# Edits to a minibinder for a thioredoxin-like protein

The target is a thioredoxin-like fold domain-containing protein from the Terrabacteria group.

Target sequence: MTKRQIEIFTADCPLCDETVQMVQELACSHCEVSIYKLRQEQEKAKRYGVNAVPAIIVNGKLVLTGKPNREQLLAAGVGQSI

Starting binder: SNSVTLPRAQILRGMMVFIFDLDGENYFMRFREDKKKGIVKVIVEIVDGDVELSVIVTVPFSELKKTPSLKELRKIARLGAPELKLLKKNK

Modelled complex:
Amino acid sequence: MTKRQIEIFTADCPLCDETVQMVQELACSHCEVSIYKLRQEQEKAKRYGVNAVPAIIVNGKLVLTGKPNREQLLAAGVGQSI
Amino acid sequence: SNSVTLPRAQILRGMMVFIFDLDGENYFMRFREDKKKGIVKVIVEIVDGDVELSVIVTVPFSELKKTPSLKELRKIARLGAPELKLLKKNK
């Protein structure tokens, strides 16, 4: 079974909690969601090229920076797929 | 090289947090606009153990009329670095 890896970088910012909630609501049944605090995961952020939060990584690739809408999340691969 | 288009309104309202590596040290940055004074206050900080150290860099609003690039944001963060390095050493 291949799981989709969704990683979210966050900080104490107004949009971060909203973004996490949206991802958790939309995440597919085979999606694995990990939530990182930027201050605690600085080297991982550097490896992914993250320079701003909230940021979303899907299968090791930075796909979204800033708060997305629902359509952007689905297009980025966050959500149910068959 | 690819450029990243950043959401200007989210940045200026302080809704996002940035991280930059400047000479081997990670700096965090957030913005707060003051339209009445025509300036943007940029909070630049580092974390030293459990202690957060910060400074405010003031930038004229006119310098941020367009969506800033990551390169331009890094330059602003670098303006705060000398004072933060001194604060860290004197801690």

Every structure and binding outcome here is computed by prediction, and none is measured.

## The first strand and its flanking loops

What does Met15→Arg/Phe20→Ser do to the binder's loops? Met15 rests on target Leu15, while Phe20 grazes target Asn51. The pair is predicted to be very harmful, and the starting binder remains the working design. No reliable pose emerges, perhaps because both edits replace hydrophobic side chains with polar ones.

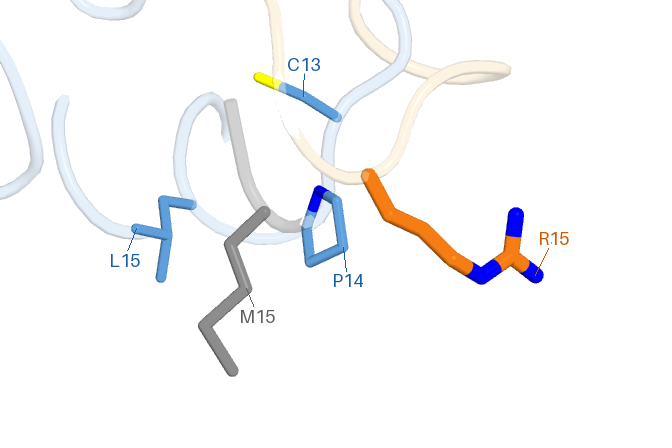
Met15→Arg is overlaid on the earlier pose, with the old side chain gray, the new one orange, and target Cys13, Pro14 and Leu15 blue. Here and below, any dashes link polar atoms that lie close in one sampled model; the discussion ignores those that don't recur across predictions.

How does Val17→Met/Lys91→Arg fare? First-strand Val17 touches target Ala11 and Val53, pairing backbones with the latter; loop residue Lys91 has no lasting target contact. The modelled interaction gets stronger, and both edits are kept. Met17 retains valine's contacts, Arg91 stays free, and binder Met16 leaves target Thr65 and Gly66. These contacts do not explain the gain.

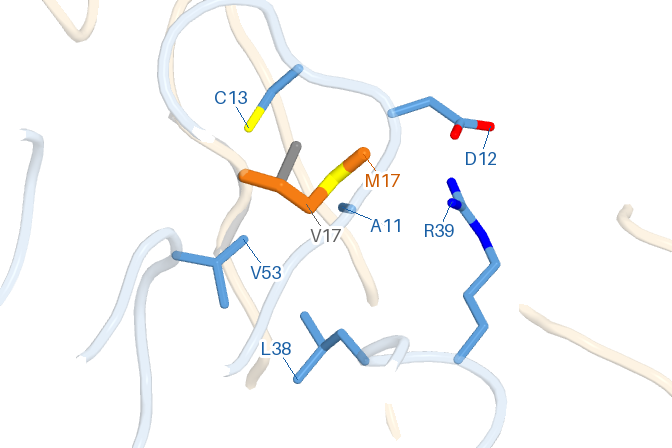
Val17→Met appears with target Ala11, Leu38, Arg39 and Val53.

What follows from Phe18→Thr/Phe20→Pro? Strand residue Phe18 lies against target Ala52, and loop residue Phe20 against target Asn51. This pair is expected to enhance affinity greatly and joins the working design. The binder shifts: Thr18 hydrogen-bonds to the backbone and side chain of target Asn51, Pro20 has no steady partner, and Met17 loses its backbone bond to target Val53. Binder Gln10 and Arg13 gain contacts with target Lys67 and Leu15, respectively. Proline's restricted backbone, threonine's hydrogen bonds or both may favor this arrangement.

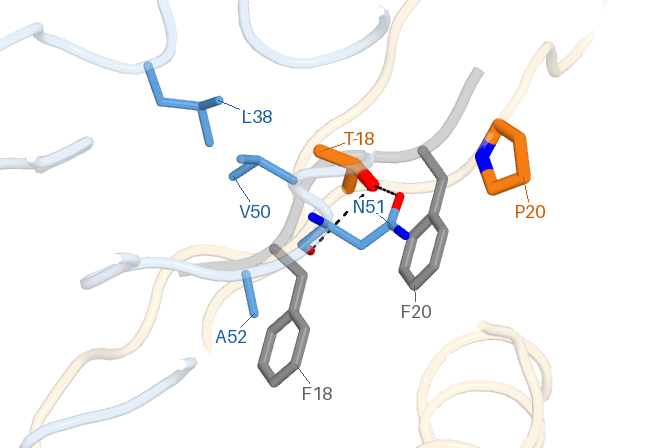
Phe18→Thr/Phe20→Pro is shown with target Leu38, Val50, Asn51 and Ala52.

What about shortening two strand residues with Met17→Val/Val55→Ala? Met17 now touches target Ala52, while fourth-strand Val55 has no regular target contact. By the model, this variant is far less likely to bind, and it is dropped. It has no dependable pose. Alanine may weaken the binder's own fold, though the two effects are not separated.

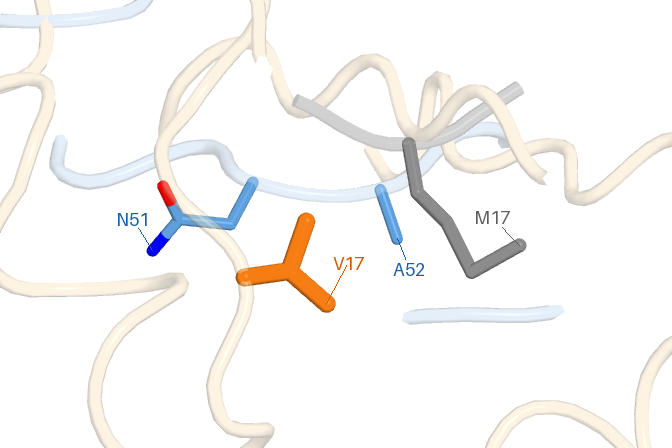
Met17→Val is overlaid on the earlier pose beside target Asn51 and Ala52.

## Around target Arg39, Gln42 and Asn51

How does the binder respond to Glu45→Val/Leu70→Phe? Third-strand Glu45 forms a salt bridge with target Arg39, and second-helix Leu70 meets target Asn51. The result is expected to be a much weaker binder and is set aside. Phe70 reaches target Asn51 and Ala52, but Val45 makes no stable contact and binder Met16 leaves target Arg39. The lost charge pair is a plausible cause.

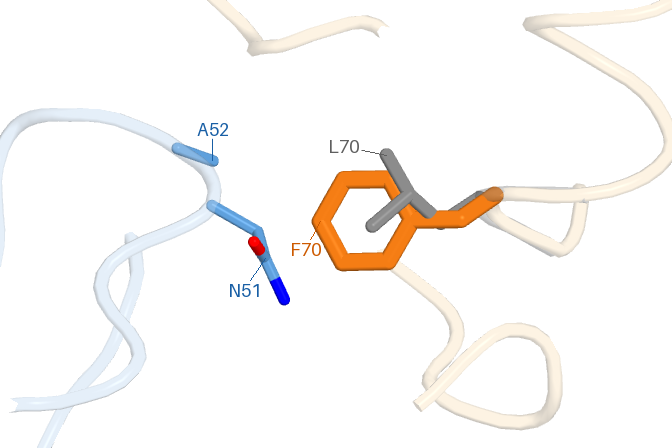
Leu70→Phe appears beside target Asn51 and Ala52.

What happens with Met17→Val/Thr18→Phe in the first strand? Met17 contacts target Ala52, and Thr18 hydrogen-bonds to target Asn51. The edits are predicted to be helpful, and both carry forward. Val17 only brushes the target, but Phe18 keeps the backbone pairing and nestles against target Leu38, Gln42, Ala45 and Asn51. Binder Leu6 and Met15 gain contact with target Ala52, and Met16 with target Val53. The shifted pose probably gives the ring more surface to cover than it has in the starting binder.

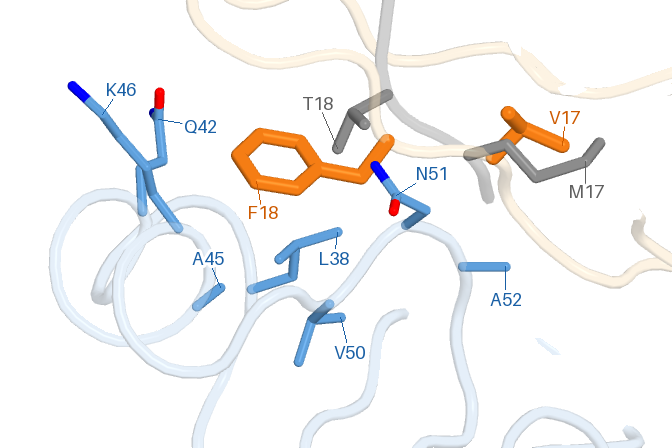
Met17→Val/Thr18→Phe is shown with target Leu38, Gln42, Ala45, Asn51 and Ala52.

Where does Val17→Asn/Asn26→Gln lead? Val17 skims target Asn51 and Ala52, and loop residue Asn26 hydrogen-bonds to target Gln42. The modelled interaction gets much weaker, so neither edit stays. Both new residues make only glancing contact, and binder Phe18 loses a hydrogen bond to target Asn51. Glutamine may be too long to preserve the bond at 26, and asparagine may unsettle the strand.

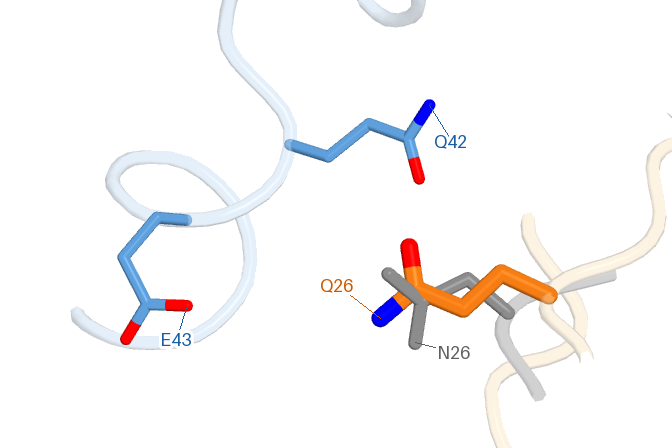
Asn26→Gln appears near target Gln42 and Glu43.

What is the effect of Pro20→Arg/Leu70→Ala? Loop residue Pro20 now leans on target Lys46, and helical Leu70 on target Asn51. The pair is expected to reduce affinity sharply and is discarded. No convincing complex forms in the model. Arginine could loosen the loop and repel the target lysine, while alanine offers less packing surface.

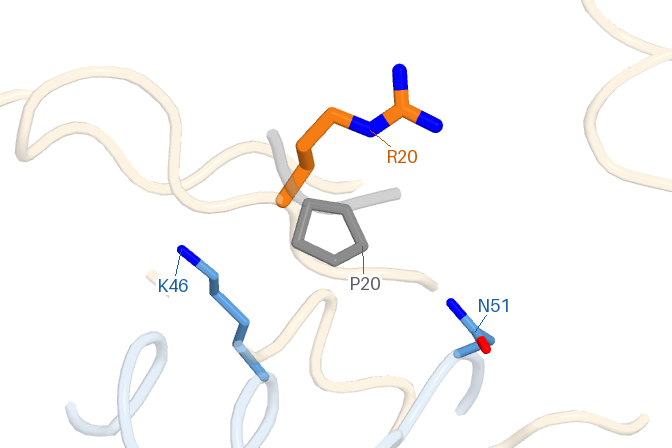
Pro20→Arg is overlaid on the earlier pose near target Lys46 and Asn51.

And Gly14→Ile/Phe18→Val? Loop residue Gly14 lightly touches target Cys13 and Leu15, while Phe18 covers the patch between target Leu38 and Asn51. Binding is far less likely, by the model, and the working design stands. The pose is uncertain; isoleucine may strain a turn suited to glycine, and valine cannot span as much as a ring.

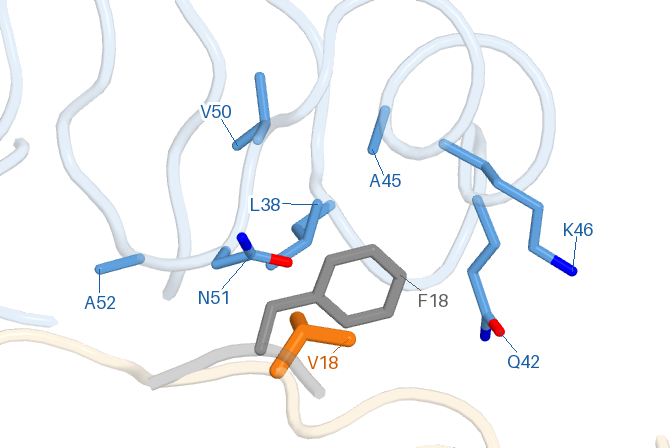
Phe18→Val is shown with target Leu38, Gln42, Ala45 and Asn51.

## The first helix and the binder's sheet

What comes of adding acids with Gln10→Asp/Lys35→Asp? First-helix Gln10 touches target Leu15, Gly66 and Lys67 and hydrogen-bonds to that lysine's backbone; loop residue Lys35 has no steady target partner. The edits are predicted to be very harmful and are not kept. Neither aspartate engages the target. Asp10 is shorter and lacks glutamine's hydrogen-bond donor, which probably contributes.

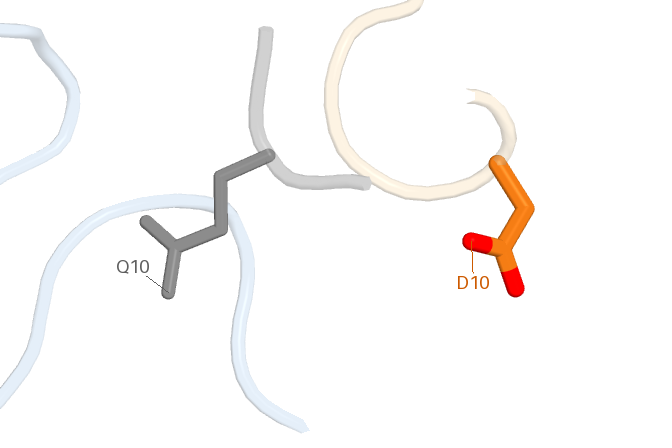
Gln10→Asp is shown with the old binder laid onto the new pose.

How do two tryptophans, Met16→Trp/Phe28→Trp, perform? Loop residue Met16 touches target Ala11, Arg39 and Val53, pairing backbones with the last. Second-strand Phe28 lies against target Leu38, Arg39 and Gln42. A much weaker binder is expected, and the working design is unchanged. The model cannot place the variant confidently, possibly because the larger rings crowd the same region.

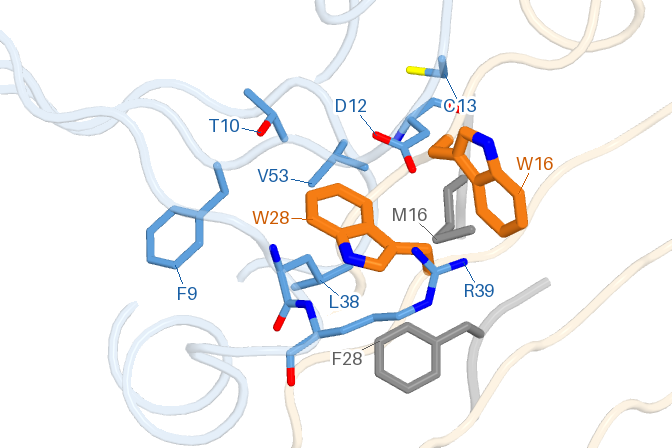
Met16→Trp/Phe28→Trp is overlaid on the earlier pose near target Leu38, Arg39 and Val53.

What if rings replace charges, as in Arg13→Phe/Asp21→Trp? First-helix Arg13 touches target Leu15 and sits near the like charge of target Lys67; loop residue Asp21 forms a salt bridge with target Lys46. The modelled interaction gets weaker, and the pair is dropped. Each ring keeps the old packing partner, but the lost bridge may outweigh any relief from repulsion.

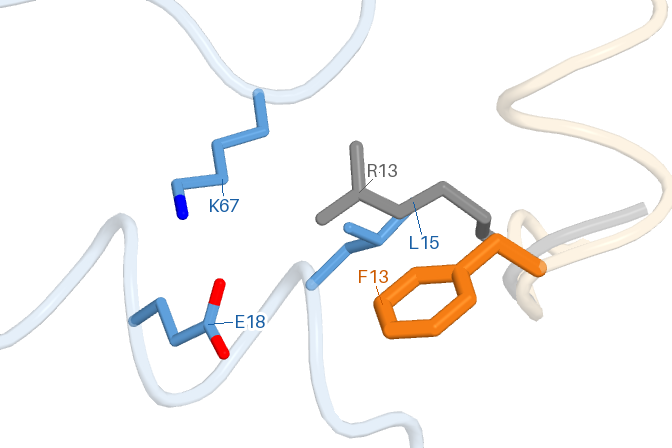
Arg13→Phe appears with target Leu15, Glu18 and Lys67.

## The target surface from Leu38 to Lys46

What do flexible side chains do in Phe18→Gln/Phe28→Met? Both strand phenylalanines contact target Leu38 and Gln42, among other residues. The edits are expected to reduce affinity greatly and are left behind. Gln18 still pairs backbones with target Asn51, and both replacements reach target Leu38, but neither packs against target Gln42. Broad, flat rings seem to cover this surface better.

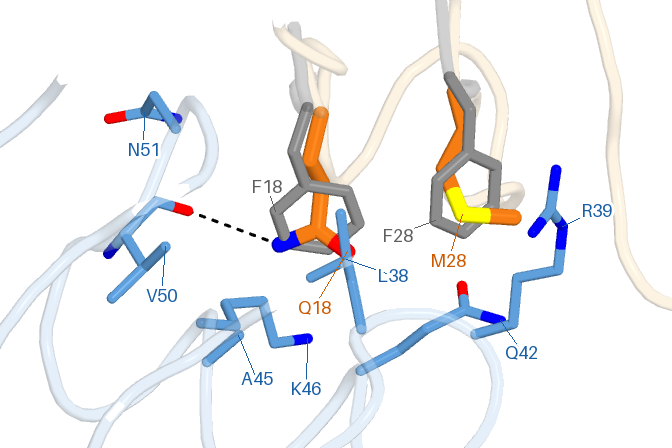
Phe18→Gln/Phe28→Met is shown with target Leu38, Arg39, Gln42 and Asn51.

How does Phe18→Ile/Arg30→Trp compare? Phe18 spans target Leu38, Gln42, Ala45 and Asn51, while second-strand Arg30 lies near target Arg39, another positive charge. This pair is predicted to be very harmful and is rejected. Trp30 finds no lasting contact. Ile18 keeps only its packing with target Leu38 and backbone pairing with target Asn51, suggesting that hydrophobicity alone may not suffice there.

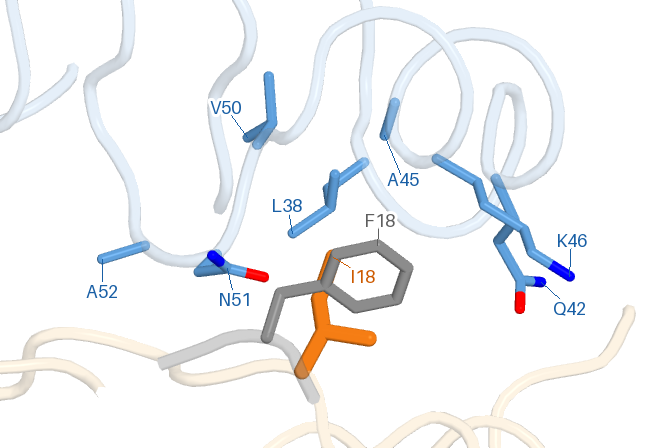
Phe18→Ile appears with target Leu38, Gln42, Ala45 and Asn51.

What results from Asp21→Asn/Glu52→Arg? Loop residue Asp21 and fourth-strand Glu52 form salt bridges with target Lys46 and Arg39, respectively. The model makes binding far less likely, so the acids stay. No trustworthy pose is found. Neutralizing one acid and reversing the other's charge probably spoils the match to this positive surface.

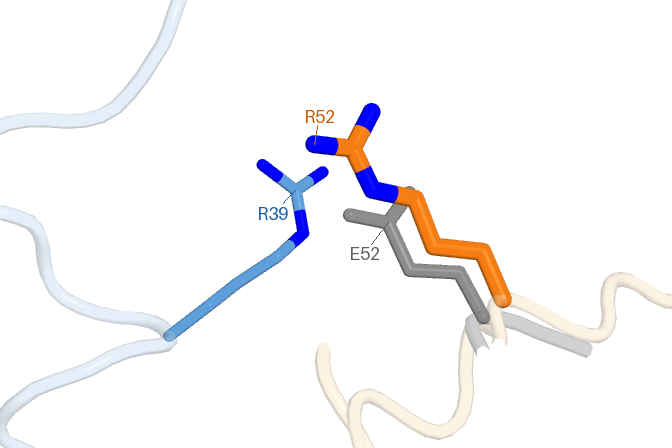
Glu52→Arg is overlaid on the earlier pose beside target Arg39.

What about redistributing bulk with Phe18→Val/Val47→Tyr? Phe18 fills the patch beside target Leu38, and third-strand Val47 touches target Arg39. The variant is expected to be a weaker binder and is not adopted. Val18 keeps the backbone bonds but loses target Gln42 and Ala45. Tyr47 still meets target Arg39, which gains a hydrogen bond to the backbone of binder Asp50, perhaps partly offsetting the missing ring.

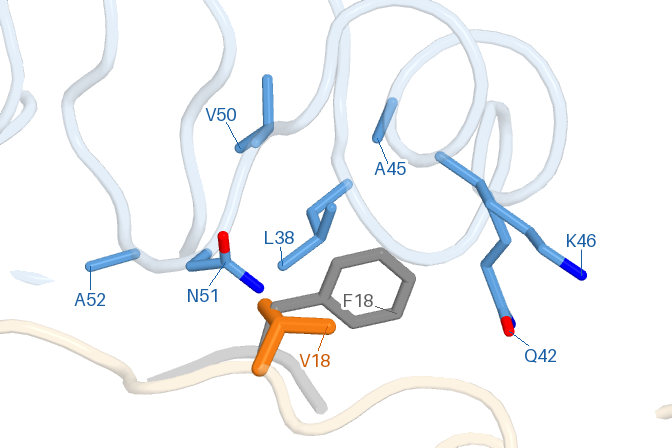
Phe18→Val is drawn among target Leu38, Gln42, Ala45, Lys46 and Asn51.

How does Phe28→Ile/Leu70→His turn out? Strand residue Phe28 rests on target Leu38, Arg39 and Gln42, and helical Leu70 on target Asn51. The modelled interaction gets much weaker, and neither edit is retained. The pose moves, neither replacement holds a contact, and binder Phe18 loses a hydrogen bond to target Asn51. One or both original side chains may help seat the first strand.

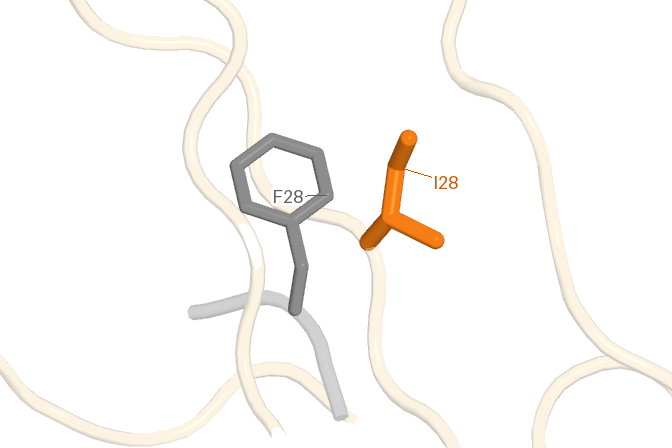
Phe28→Ile is shown with the old binder laid onto the new pose.

## The whole interface

The best design comes from the Met17→Val/Thr18→Phe trial: SNSVTLPRAQILRGMMVFIPDLDGENYFMRFREDKKKGIVKVIVEIVDGDVELSVIVTVPFSELKKTPSLKELRKIARLGAPELKLLKKNR

It is expected to be a much stronger binder than the start, yet differs only by Phe20→Pro/Lys91→Arg. The backbone bonds to target Val53 and Asn51 move from binder positions 17 and 19 to 16 and 18. Proline is the likelier cause of this one-residue slide, although no trial isolates it.

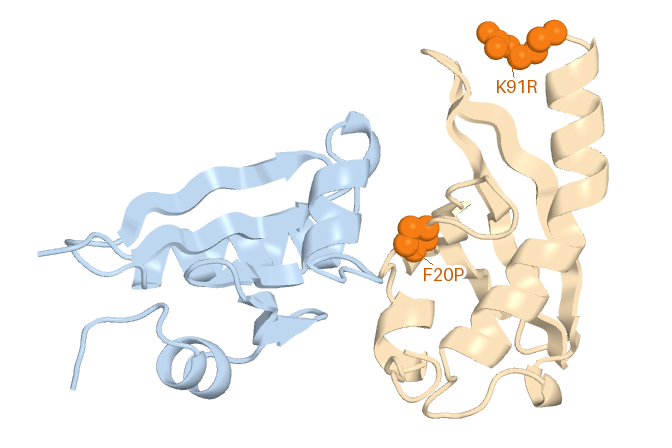
The final complex shows the target in pale blue and the binder in pale orange, with side chains that differ from the start as orange spheres.

The predictions favor a binder that pairs its backbone with target Val53 and Asn51, with proline at 20 and phenylalanines at 18 and 28 covering target Leu38 and Gln42. Binder Met16 and Leu70 add hydrophobic packing, while the amides of Gln10 and Asn26 hydrogen-bond to target Lys67 and Gln42. Acids are favored at binder position 21, facing target Lys46, and at 45 and 52, facing target Arg39.

Because the edits come in pairs, each preference is an inference. With that limit, the predictions argue against removing those acids, shrinking the two rings in this pose, placing aspartate at 10, or putting tryptophans at both 16 and 28.